Engineer: The surface our nanobody covers lies on the helices of a four-helix bundle copper-binding protein from Pseudomonas, and the sequence here may be only one domain of it. It mixes leucine and valine side chains with serine, threonine, arginine and glutamate. Here are the two chains we start from.

Target: MDSRREACSRCIVACSLCITRFLLVEDGAGRGAIRRCRELCGECMETCRQMLVLMEQESRYVASYGTFCAAMCRLCAGECARHEMAECQECRKACEALARMVDRQSVDVH

Starting nanobody: QVQLVESGGGLVQPGGRLRLSCAASGFTLDTSIDQWYRQSPGTERELVAAISTLVNRADYGDSVKGRFTISRDNAKTTVYLEMNSLKPEDTATYYCSALNPYDDYWGRGTQVTVSS

Co-folded model of the target and the binder:
Amino acid sequence: MDSRREACSRCIVACSLCITRFLLVEDGAGRGAIRRCRELCGECMETCRQMLVLMEQESRYVASYGTFCAAMCRLCAGECARHEMAECQECRKACEALARMVDRQSVDVH
Amino acid sequence: QVQLVESGGGLVQPGGRLRLSCAASGFTLDTSIDQWYRQSPGTERELVAAISTLVNRADYGDSVKGRFTISRDNAKTTVYLEMNSLKPEDTATYYCSALNPYDDYWGRGTQVTVSS
Repeated sequence: MDSRREACSRCIVACSLCITRFLLVEDGAGRGAIRRCRELCGECMETCRQMLVLMEQESRYVASYGTFCAAMCRLCAGECARHEMAECQECRKACEALARMVDRQSVDVH
Repeated sequence: QVQLVESGGGLVQPGGRLRLSCAASGFTLDTSIDQWYRQSPGTERELVAAISTLVNRADYGDSVKGRFTISRDNAKTTVYLEMNSLKPEDTATYYCSALNPYDDYWGRGTQVTVSS
């Protein structure tokens, strides 16, 4: 539990840093890719925040929501991998770590 | 309940200096990212500077790089924006923002006016 909460927290912060860095980038041929990455990071961040809430509440839906959260993290990580900035690579690592952790704890349970 | 409060704004001549402060009331500011935004009438809000403990660095927008410095104190209770070599283009309402994993916090803004 604590390790999943820590991984969620790291993912949230890493996504926000990635967004912050892209807000400081004004121009370039990659503007559509920047927007896509920023939007995925925002969506992933919100999903991870909801995951934290469910874990804090010890909700019976933690496992099923975790599956969705892991999928969002993988999408976000895939987009972040396309960008060389340190913030994007940290975000990728944090999202991948959370997704792996959720998968290991996400057995067919209901 | 967290409330961010900015201070230190005012009227200054071109080339002058100001230091903005941002403090949380109601708890110790234990956040991961602190930011300064600014907005002039008729424009979009612009991120000016950010400081993060996750990557242990500060970053700046191109228009202020080299002139502005963001920092936070040892107790992490106050975030500062040191503004040097101020230009009329820096005239704006400056907002601090802070985030932790659960929430984003904003201040109400402080006015900075750079004019002769």

What holds them together?

Analyst: First, a caution: the structures and the rankings are both computed, so they describe how good an interface is predicted to be, and no experiment stands behind them. Residues are numbered sequentially along each chain, not by an antibody scheme.

In the starting model, three parts of the binder matter. In CDR1, Ser32 and Ile33 pack against the target's Val13, with Ile33 also reaching Ser16 and Leu17, while Gln35 hydrogen-bonds to Thr20. From the framework, Leu47 packs on Thr20, Leu23 and Leu24. In CDR2, Leu54 packs on Val13 and Leu17, and Arg57 forms a salt bridge with Glu87. CDR3 gathers around the target's Arg49: Asn100, Pro101 and Asp103 reach it with backbone hydrogen bonds, and Asp104 with a salt bridge.

Engineer: The first step is D103W, in CDR3. What is Asp103 doing?

Analyst: Its backbone hydrogen-bonds to the target's Arg49. With tryptophan there, the design ranks lower, so the starting sequence remains the working design. The modelled Trp103 loses that hydrogen bond and only grazes Arg49. A likely reason is bulk: a large aromatic side chain may push this stretch of the loop away from the arginine.

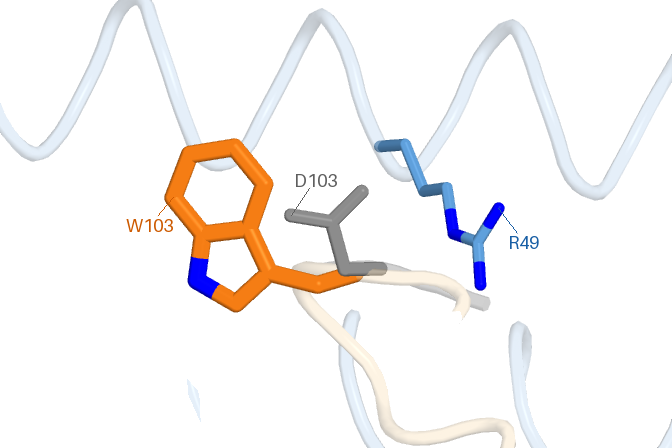
Close-up of D103W, with the target's Arg49 drawn; the old side chain is gray, the new one orange and the target's residues blue. These views use one predicted model apiece and draw its polar contacts as dashes; some don't hold up in repeat predictions, and the text doesn't count them.

Engineer: Next is L99V, a trim at the start of CDR3.

Analyst: Leu99 packs on the target's Ser16. The valine version ranks higher and becomes the working design. Oddly, Val99 touches less, making only slight contact with Ser16 and Arg49, while Asp59 in CDR2 now packs on the target's Arg21. These contacts don't really explain the gain; perhaps the smaller side chain simply fits more easily.

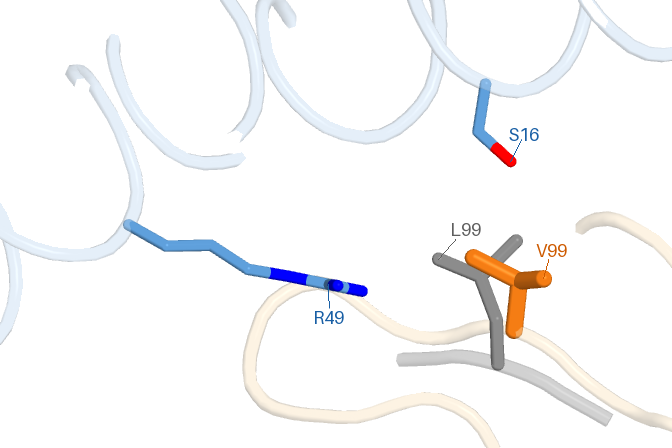
Close-up of L99V, with the target's Ser16 and Arg49 drawn.

Engineer: Now two replacements together: I33L in CDR1 and P101V in CDR3.

Analyst: Ile33 packs on Val13, Ser16 and Leu17. Pro101 packs on Ser9 and Val13, and its backbone hydrogen-bonds to Arg49. The pair ranks higher, and both replacements are carried forward. Leu33 keeps only its packing on Ser16. Val101 keeps the backbone hydrogen bond and packs on Ser9, Ile12 and Leu52, so it may simply find more nonpolar partners. Asp59 is no longer close to the like-charged Glu87 and now forms a salt bridge with Arg21, though Asp104 comes near Glu46, another like charge. Nothing here separates the share of one replacement from the other's.

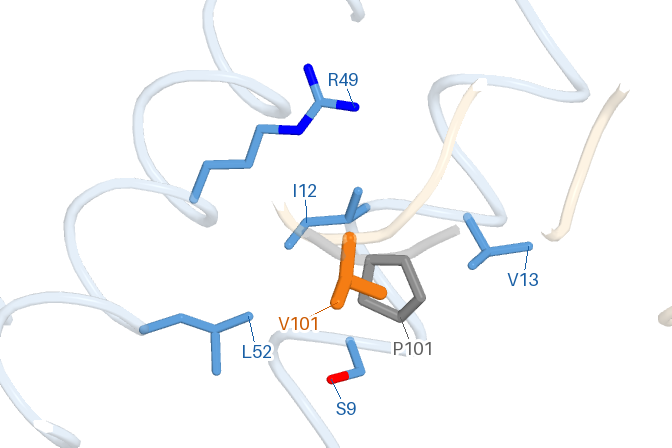
Close-up of P101V, with the target's Ser9, Ile12, Val13, Arg49 and Leu52 drawn.

Engineer: Position 99 again: V99P, starting from that updated design.

Analyst: Val99 makes only light contact with Ser16 and Arg49. Proline ranks far lower, and the valine stays. On paper Pro99 gains, packing on Val13 and Ser16 and adding a backbone hydrogen bond to Arg49. But Val101 and Asp103 both lose their backbone hydrogen bonds to that same arginine. Proline's ring restricts the backbone, which probably reshapes the loop at the expense of its neighbors.

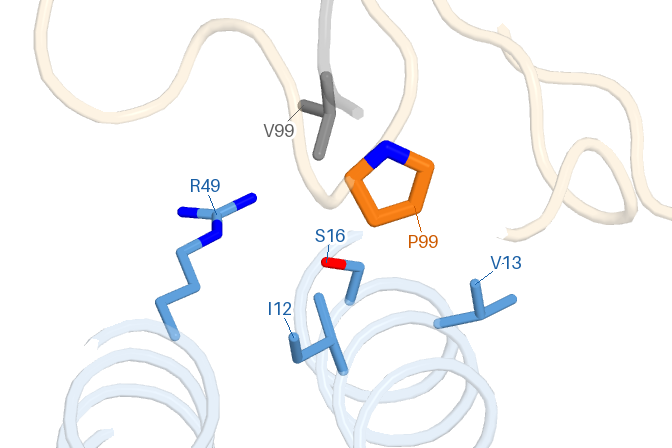
Close-up of V99P, with the target's Ile12, Val13, Ser16 and Arg49 drawn.

Engineer: D59T moves us to CDR2. What does Asp59 contribute?

Analyst: In the working design it forms a salt bridge with the target's Arg21. Threonine ranks far lower, so the aspartate is kept. The model doesn't settle on a placement for Thr59, so there are no new contacts to read. The simplest inference is that a neutral side chain cannot replace the negative charge facing an arginine.

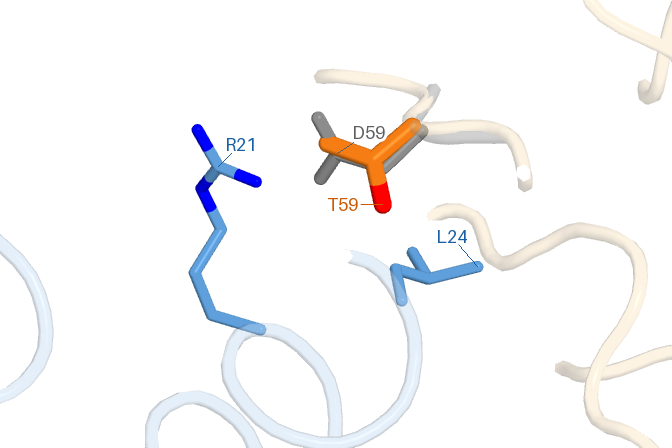
Close-up of D59T, with the target's Arg21 and Leu24 drawn.

Engineer: The following step pairs D59H with V99T.

Analyst: So the salt bridge to Arg21 and the light touch of Val99 on Ser16 and Arg49 both change hands. The double variant ranks far lower, and neither replacement is kept. His59 hydrogen-bonds to Arg21 and packs on it and on Leu24; Thr99 touches what Val99 touched. Histidine lacks aspartate's negative charge, which may matter more than the added contacts, but the pair doesn't show how much threonine contributes.

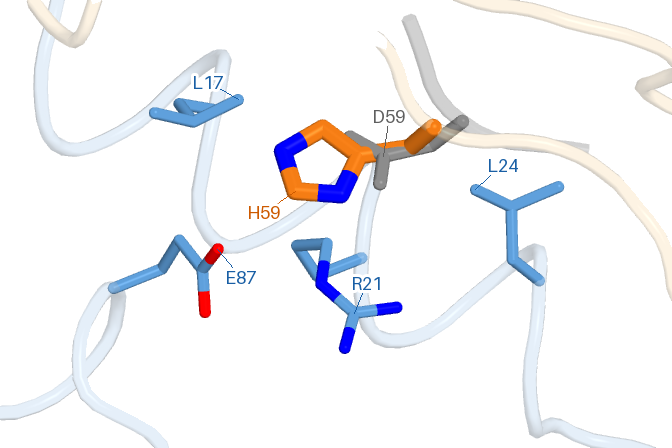
Close-up of D59H, with the target's Leu17, Arg21, Leu24 and Glu87 drawn.

Engineer: D59L, then, on its own. Here a nonpolar side chain takes over from the one bridging Arg21.

Analyst: It ranks far lower, and the working design is unchanged. Leu59 is placed clearly enough, packing on Arg21 and the target's Leu24. Since leucine does find a nonpolar neighbor, the likely shortfall is again the missing charge opposite Arg21.

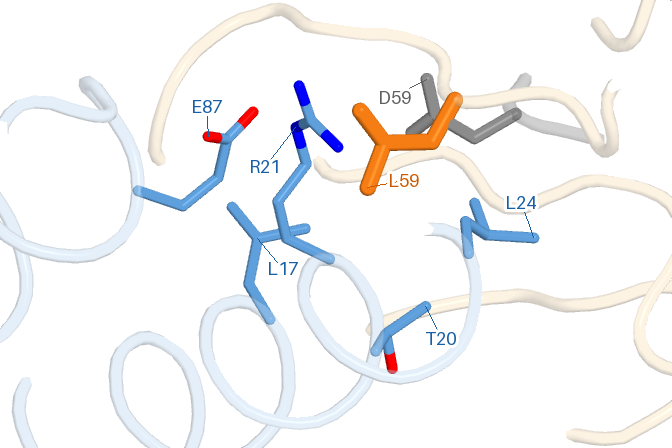
Close-up of D59L, with the target's Leu17, Thr20, Arg21, Leu24 and Glu87 drawn.

Engineer: And D59N, which keeps nearly the same size and shape but drops the charge?

Analyst: That makes it a useful comparison for the Arg21 salt bridge. Asparagine ranks lower, though the drop is smaller than with threonine or leucine, and Asp59 remains. Asn59 packs on Leu24 and no longer engages Arg21. With size nearly constant, charge looks like the main thing lost.

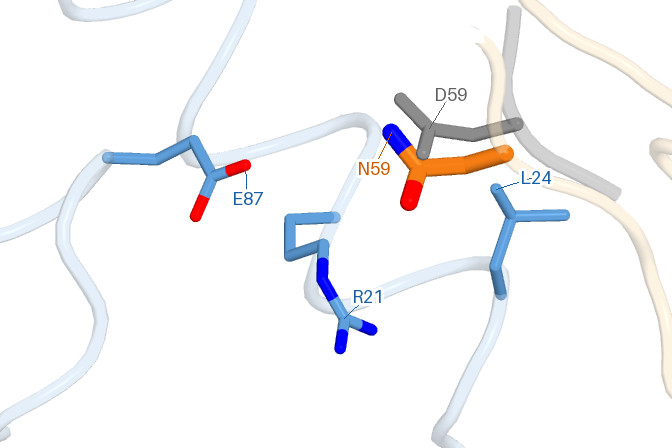
Close-up of D59N, with the target's Arg21, Leu24 and Glu87 drawn.

Engineer: Back to CDR1 for L33R.

Analyst: Leu33 packs on the target's Ser16. Arginine ranks far lower, and the leucine stays. That happens despite a richer set of contacts: Arg33 hydrogen-bonds to Ser16 and Thr20 and packs on both. Meanwhile, Gln35 loses its hydrogen bond to Thr20. A long, charged side chain is probably a poor match for a spot bordered by Val13 and Leu17.

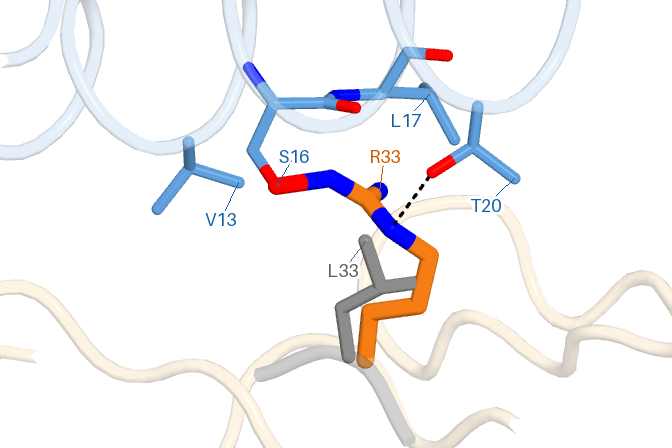
Close-up of L33R, with the target's Val13, Ser16, Leu17 and Thr20 drawn.

Engineer: Two at once: L54I in CDR2 and D104Y in CDR3.

Analyst: Leu54 packs on Val13. Asp104 forms a salt bridge with Arg49, while sitting near the like-charged Glu46. Together the replacements rank far lower, and both are dropped. Neither new side chain gets a dependable placement. Losing the negative charge beside Arg49 is a plausible cause, but this step cannot tell it apart from the change at 54.

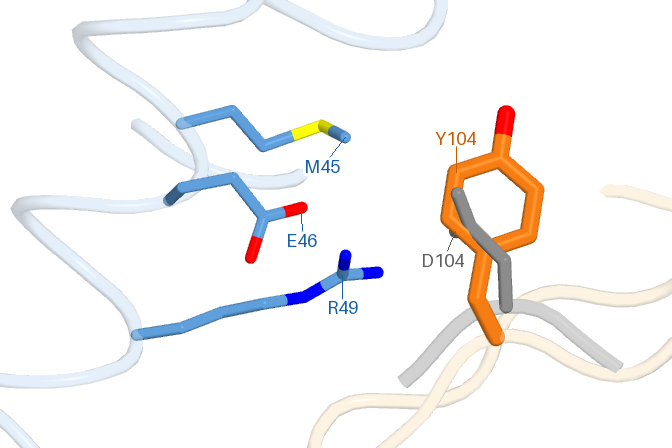
Close-up of D104Y, with the variant laid onto the earlier design's pose and the target's Met45, Glu46 and Arg49 drawn.

Engineer: Then D104Y by itself, with Leu54 left in place.

Analyst: That puts the Arg49 salt bridge alone to the test. The single replacement also ranks far lower, so Asp104 stays. Tyrosine alone is therefore enough for a large drop, and the effect of isoleucine at 54 remains unknown. The model is again unsure where Tyr104 goes. Tyrosine is bulkier and uncharged, so it cannot form the salt bridge.

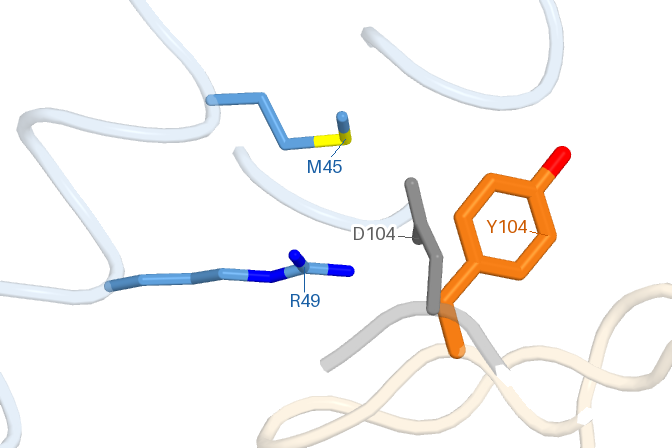
Close-up of D104Y, with the target's Met45 and Arg49 drawn.

Engineer: The next pair is D59L with V101Y.

Analyst: Asp59 holds Arg21. Val101 packs on Ser9, Ile12 and Leu52, with its backbone hydrogen-bonded to Arg49. The pair ranks far lower, and the working design keeps both original residues. No trustworthy contacts emerge for either newcomer. D59L alone already causes a large drop, so the result says little about tyrosine at 101.

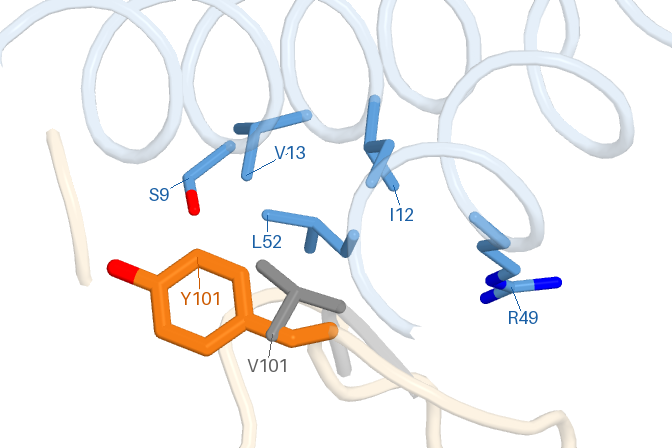
Close-up of V101Y, with the variant laid onto the earlier design's pose and the target's Ser9, Ile12, Val13, Arg49 and Leu52 drawn.

Engineer: S52K in CDR2 and N100G in CDR3 come together next.

Analyst: Ser52 lightly brushes the target's Leu17, and Asn100 gives Arg49 a backbone hydrogen bond. The combination ranks far lower, and neither change is adopted. The predicted pose is too uncertain to show new contacts. Lysine brings a charge near a leucine and glycine makes the loop more flexible; either could hurt, and nothing separates them.

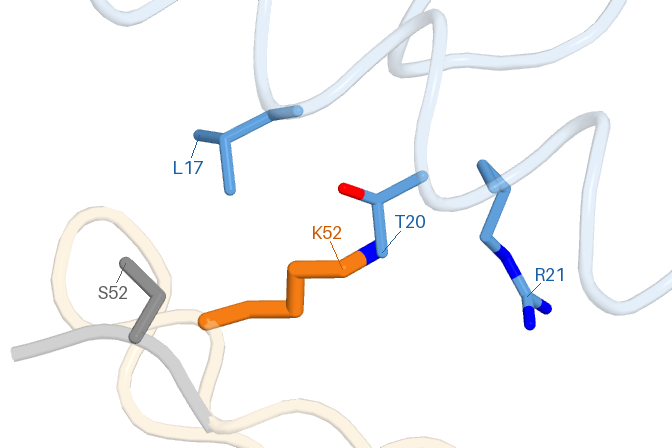
Close-up of S52K, with the variant laid onto the earlier design's pose and the target's Leu17, Thr20 and Arg21 drawn.

Engineer: Now D59Q with Y102E.

Analyst: Asp59 is the partner of Arg21, and Tyr102 in CDR3 hydrogen-bonds to the target's Glu56. Predicted binding is far weaker for the pair, so both original residues remain. Neither new side chain is placed with confidence. Glutamine removes a charge that suits Arg21, while glutamate brings a negative charge towards Glu56. Both are reasonable suspects, but their shares can't be divided.

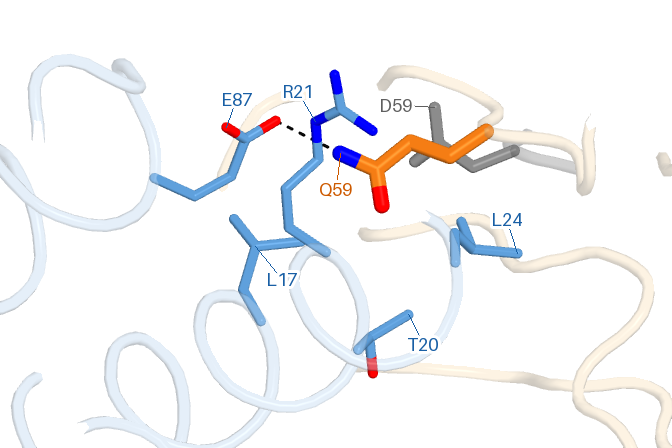
Close-up of D59Q, with the target's Leu17, Thr20, Arg21, Leu24 and Glu87 drawn.

Engineer: L33Y and S52R?

Analyst: Leu33 packs on Ser16, and Ser52 just reaches Leu17. The double variant ranks lower, and the working design carries on without it. Tyr33 packs on Leu17 and Thr20, and Arg52 packs on Leu17, but Leu54 loses its packing on Val13. Two larger side chains may crowd this area, though which one matters more is open.

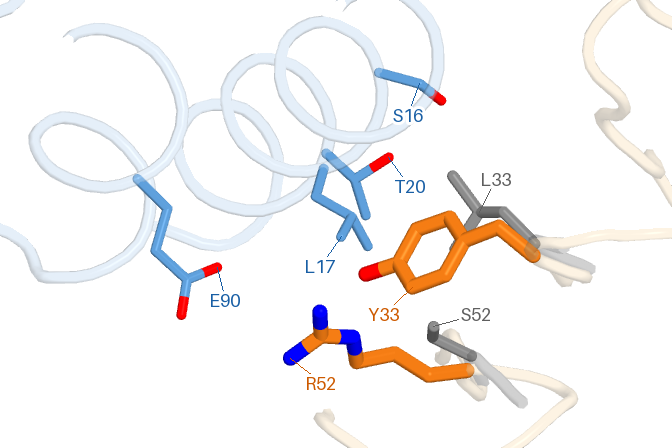
Close-up of L33Y and S52R, with the target's Ser16, Leu17, Thr20 and Glu90 drawn.

Engineer: D103W returns, this time alongside D104Q.

Analyst: Both residues serve Arg49, Asp103 through a backbone hydrogen bond and Asp104 through its salt bridge. The pair ranks far lower and is set aside. The model gives no clear position for either replacement. Glutamine is neutral, so the salt bridge cannot form, and tryptophan at 103 already ranks lower alone; the two effects can't be weighed separately here.

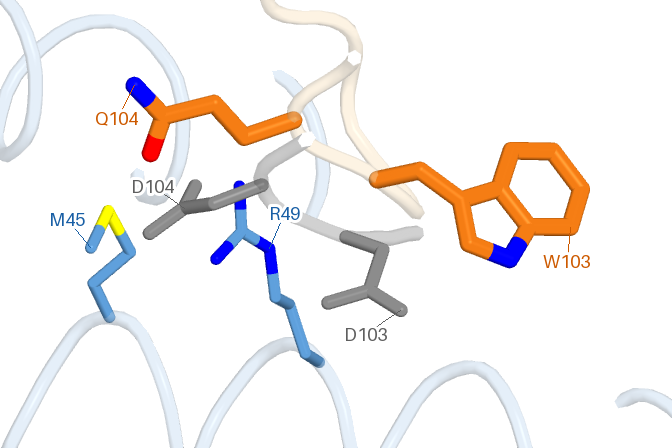
Close-up of D104Q and D103W, with the target's Met45 and Arg49 drawn.

Engineer: L54S replaces a nonpolar CDR2 side chain with a small polar one.

Analyst: Leu54 packs on Val13. The serine version ranks higher, and Ser54 joins the working design. It makes only faint contact with Val13 and Leu17, so the contacts don't account for the gain. At most, they suggest that leucine's packing here is dispensable, and that a small side chain may sit more comfortably.

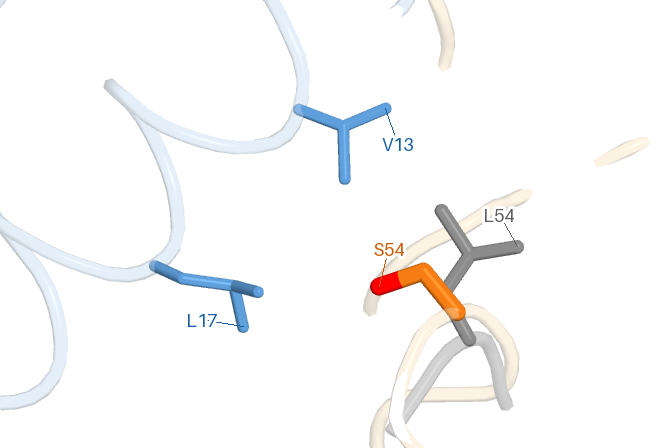
Close-up of L54S, with the target's Val13 and Leu17 drawn.

Engineer: L29F is in CDR1. Does Leu29 meet the target?

Analyst: Not steadily. Phenylalanine ranks about level with the working design, so Leu29 is retained. Phe29 has no steady contact either, which fits the absence of a clear effect.

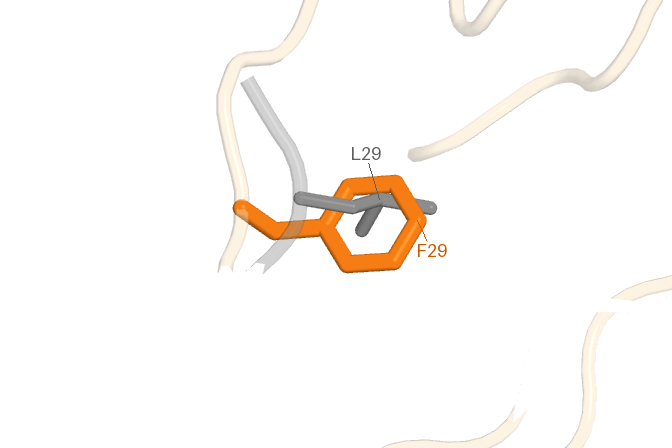
Close-up of L29F, with no target residue close enough to be drawn.

Engineer: And V55G, next to the new Ser54?

Analyst: Val55 packs on the target's Leu17. Glycine ranks far lower, and the valine stays. The pose around Gly55 is not reliable enough to read. Glycine has no side chain to pack on Leu17 and allows the backbone more freedom, so either effect could contribute.

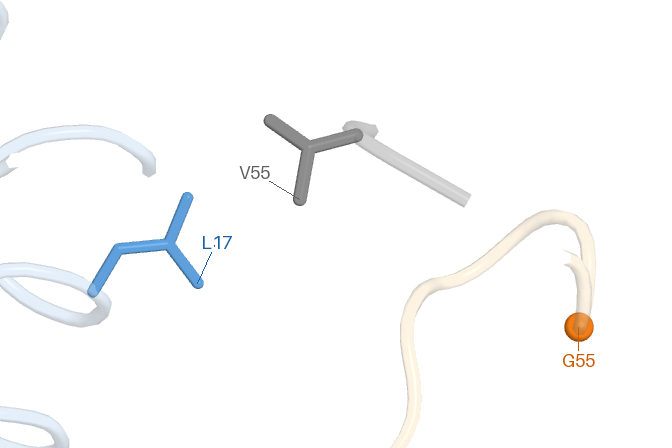
Close-up of V55G, with the variant laid onto the earlier design's pose and the target's Leu17 drawn.

Engineer: Which sequence does that leave as the overall best?

Analyst: The one carrying I33L, L54S, L99V and P101V. It ranks far higher than the starting design, and its interface is modelled with confidence.

Final nanobody: QVQLVESGGGLVQPGGRLRLSCAASGFTLDTSLDQWYRQSPGTERELVAAISTSVNRADYGDSVKGRFTISRDNAKTTVYLEMNSLKPEDTATYYCSAVNVYDDYWGRGTQVTVSS

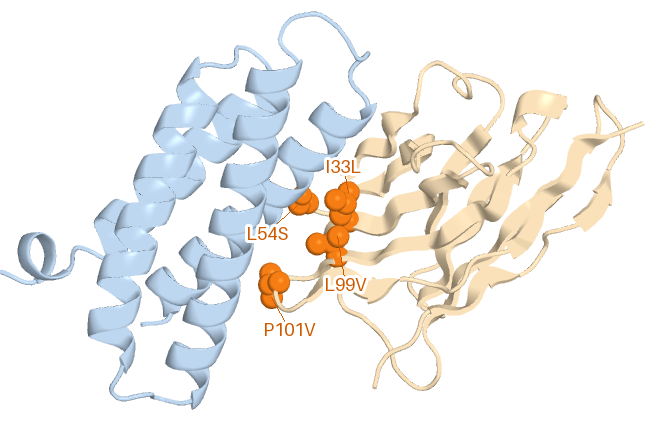
The whole final complex, with the target pale blue, the binder pale orange and the side chains that differ from the start shown as orange spheres.

Engineer: What does this target want from a binder, then?

Analyst: The predictions favor negative charge opposite two target arginines. Asp59 faces Arg21, and every replacement tried there ranks lower, including the close match asparagine; glutamate is untested. Asp104 faces Arg49, where tyrosine alone costs a great deal. Asn100, Val101 and Asp103 add backbone hydrogen bonds to Arg49, so the loop's shape matters too: avoid proline at 99 and tryptophan at 103.

Around Val13, Ser16 and Leu17, the predictions favor modest, uncharged side chains. Leucine suits position 33 and arginine does not; tyrosine there is tested only alongside S52R. Position 55 needs a side chain such as valine rather than glycine. Val101 reaches Ser9, Ile12 and Leu52, although its benefit is tied to I33L. More contact isn't always better: valine at 99 and serine at 54 both rank higher while touching less.

Some contacts remain untested: Ser32 on Val13, Gln35 with Thr20, Leu47 on Thr20, Leu23 and Leu24, and Arg57 with Glu87. Tyr102, which meets Glu56, is changed only together with Asp59. Keeping these residues is the cautious choice, not a demonstrated need.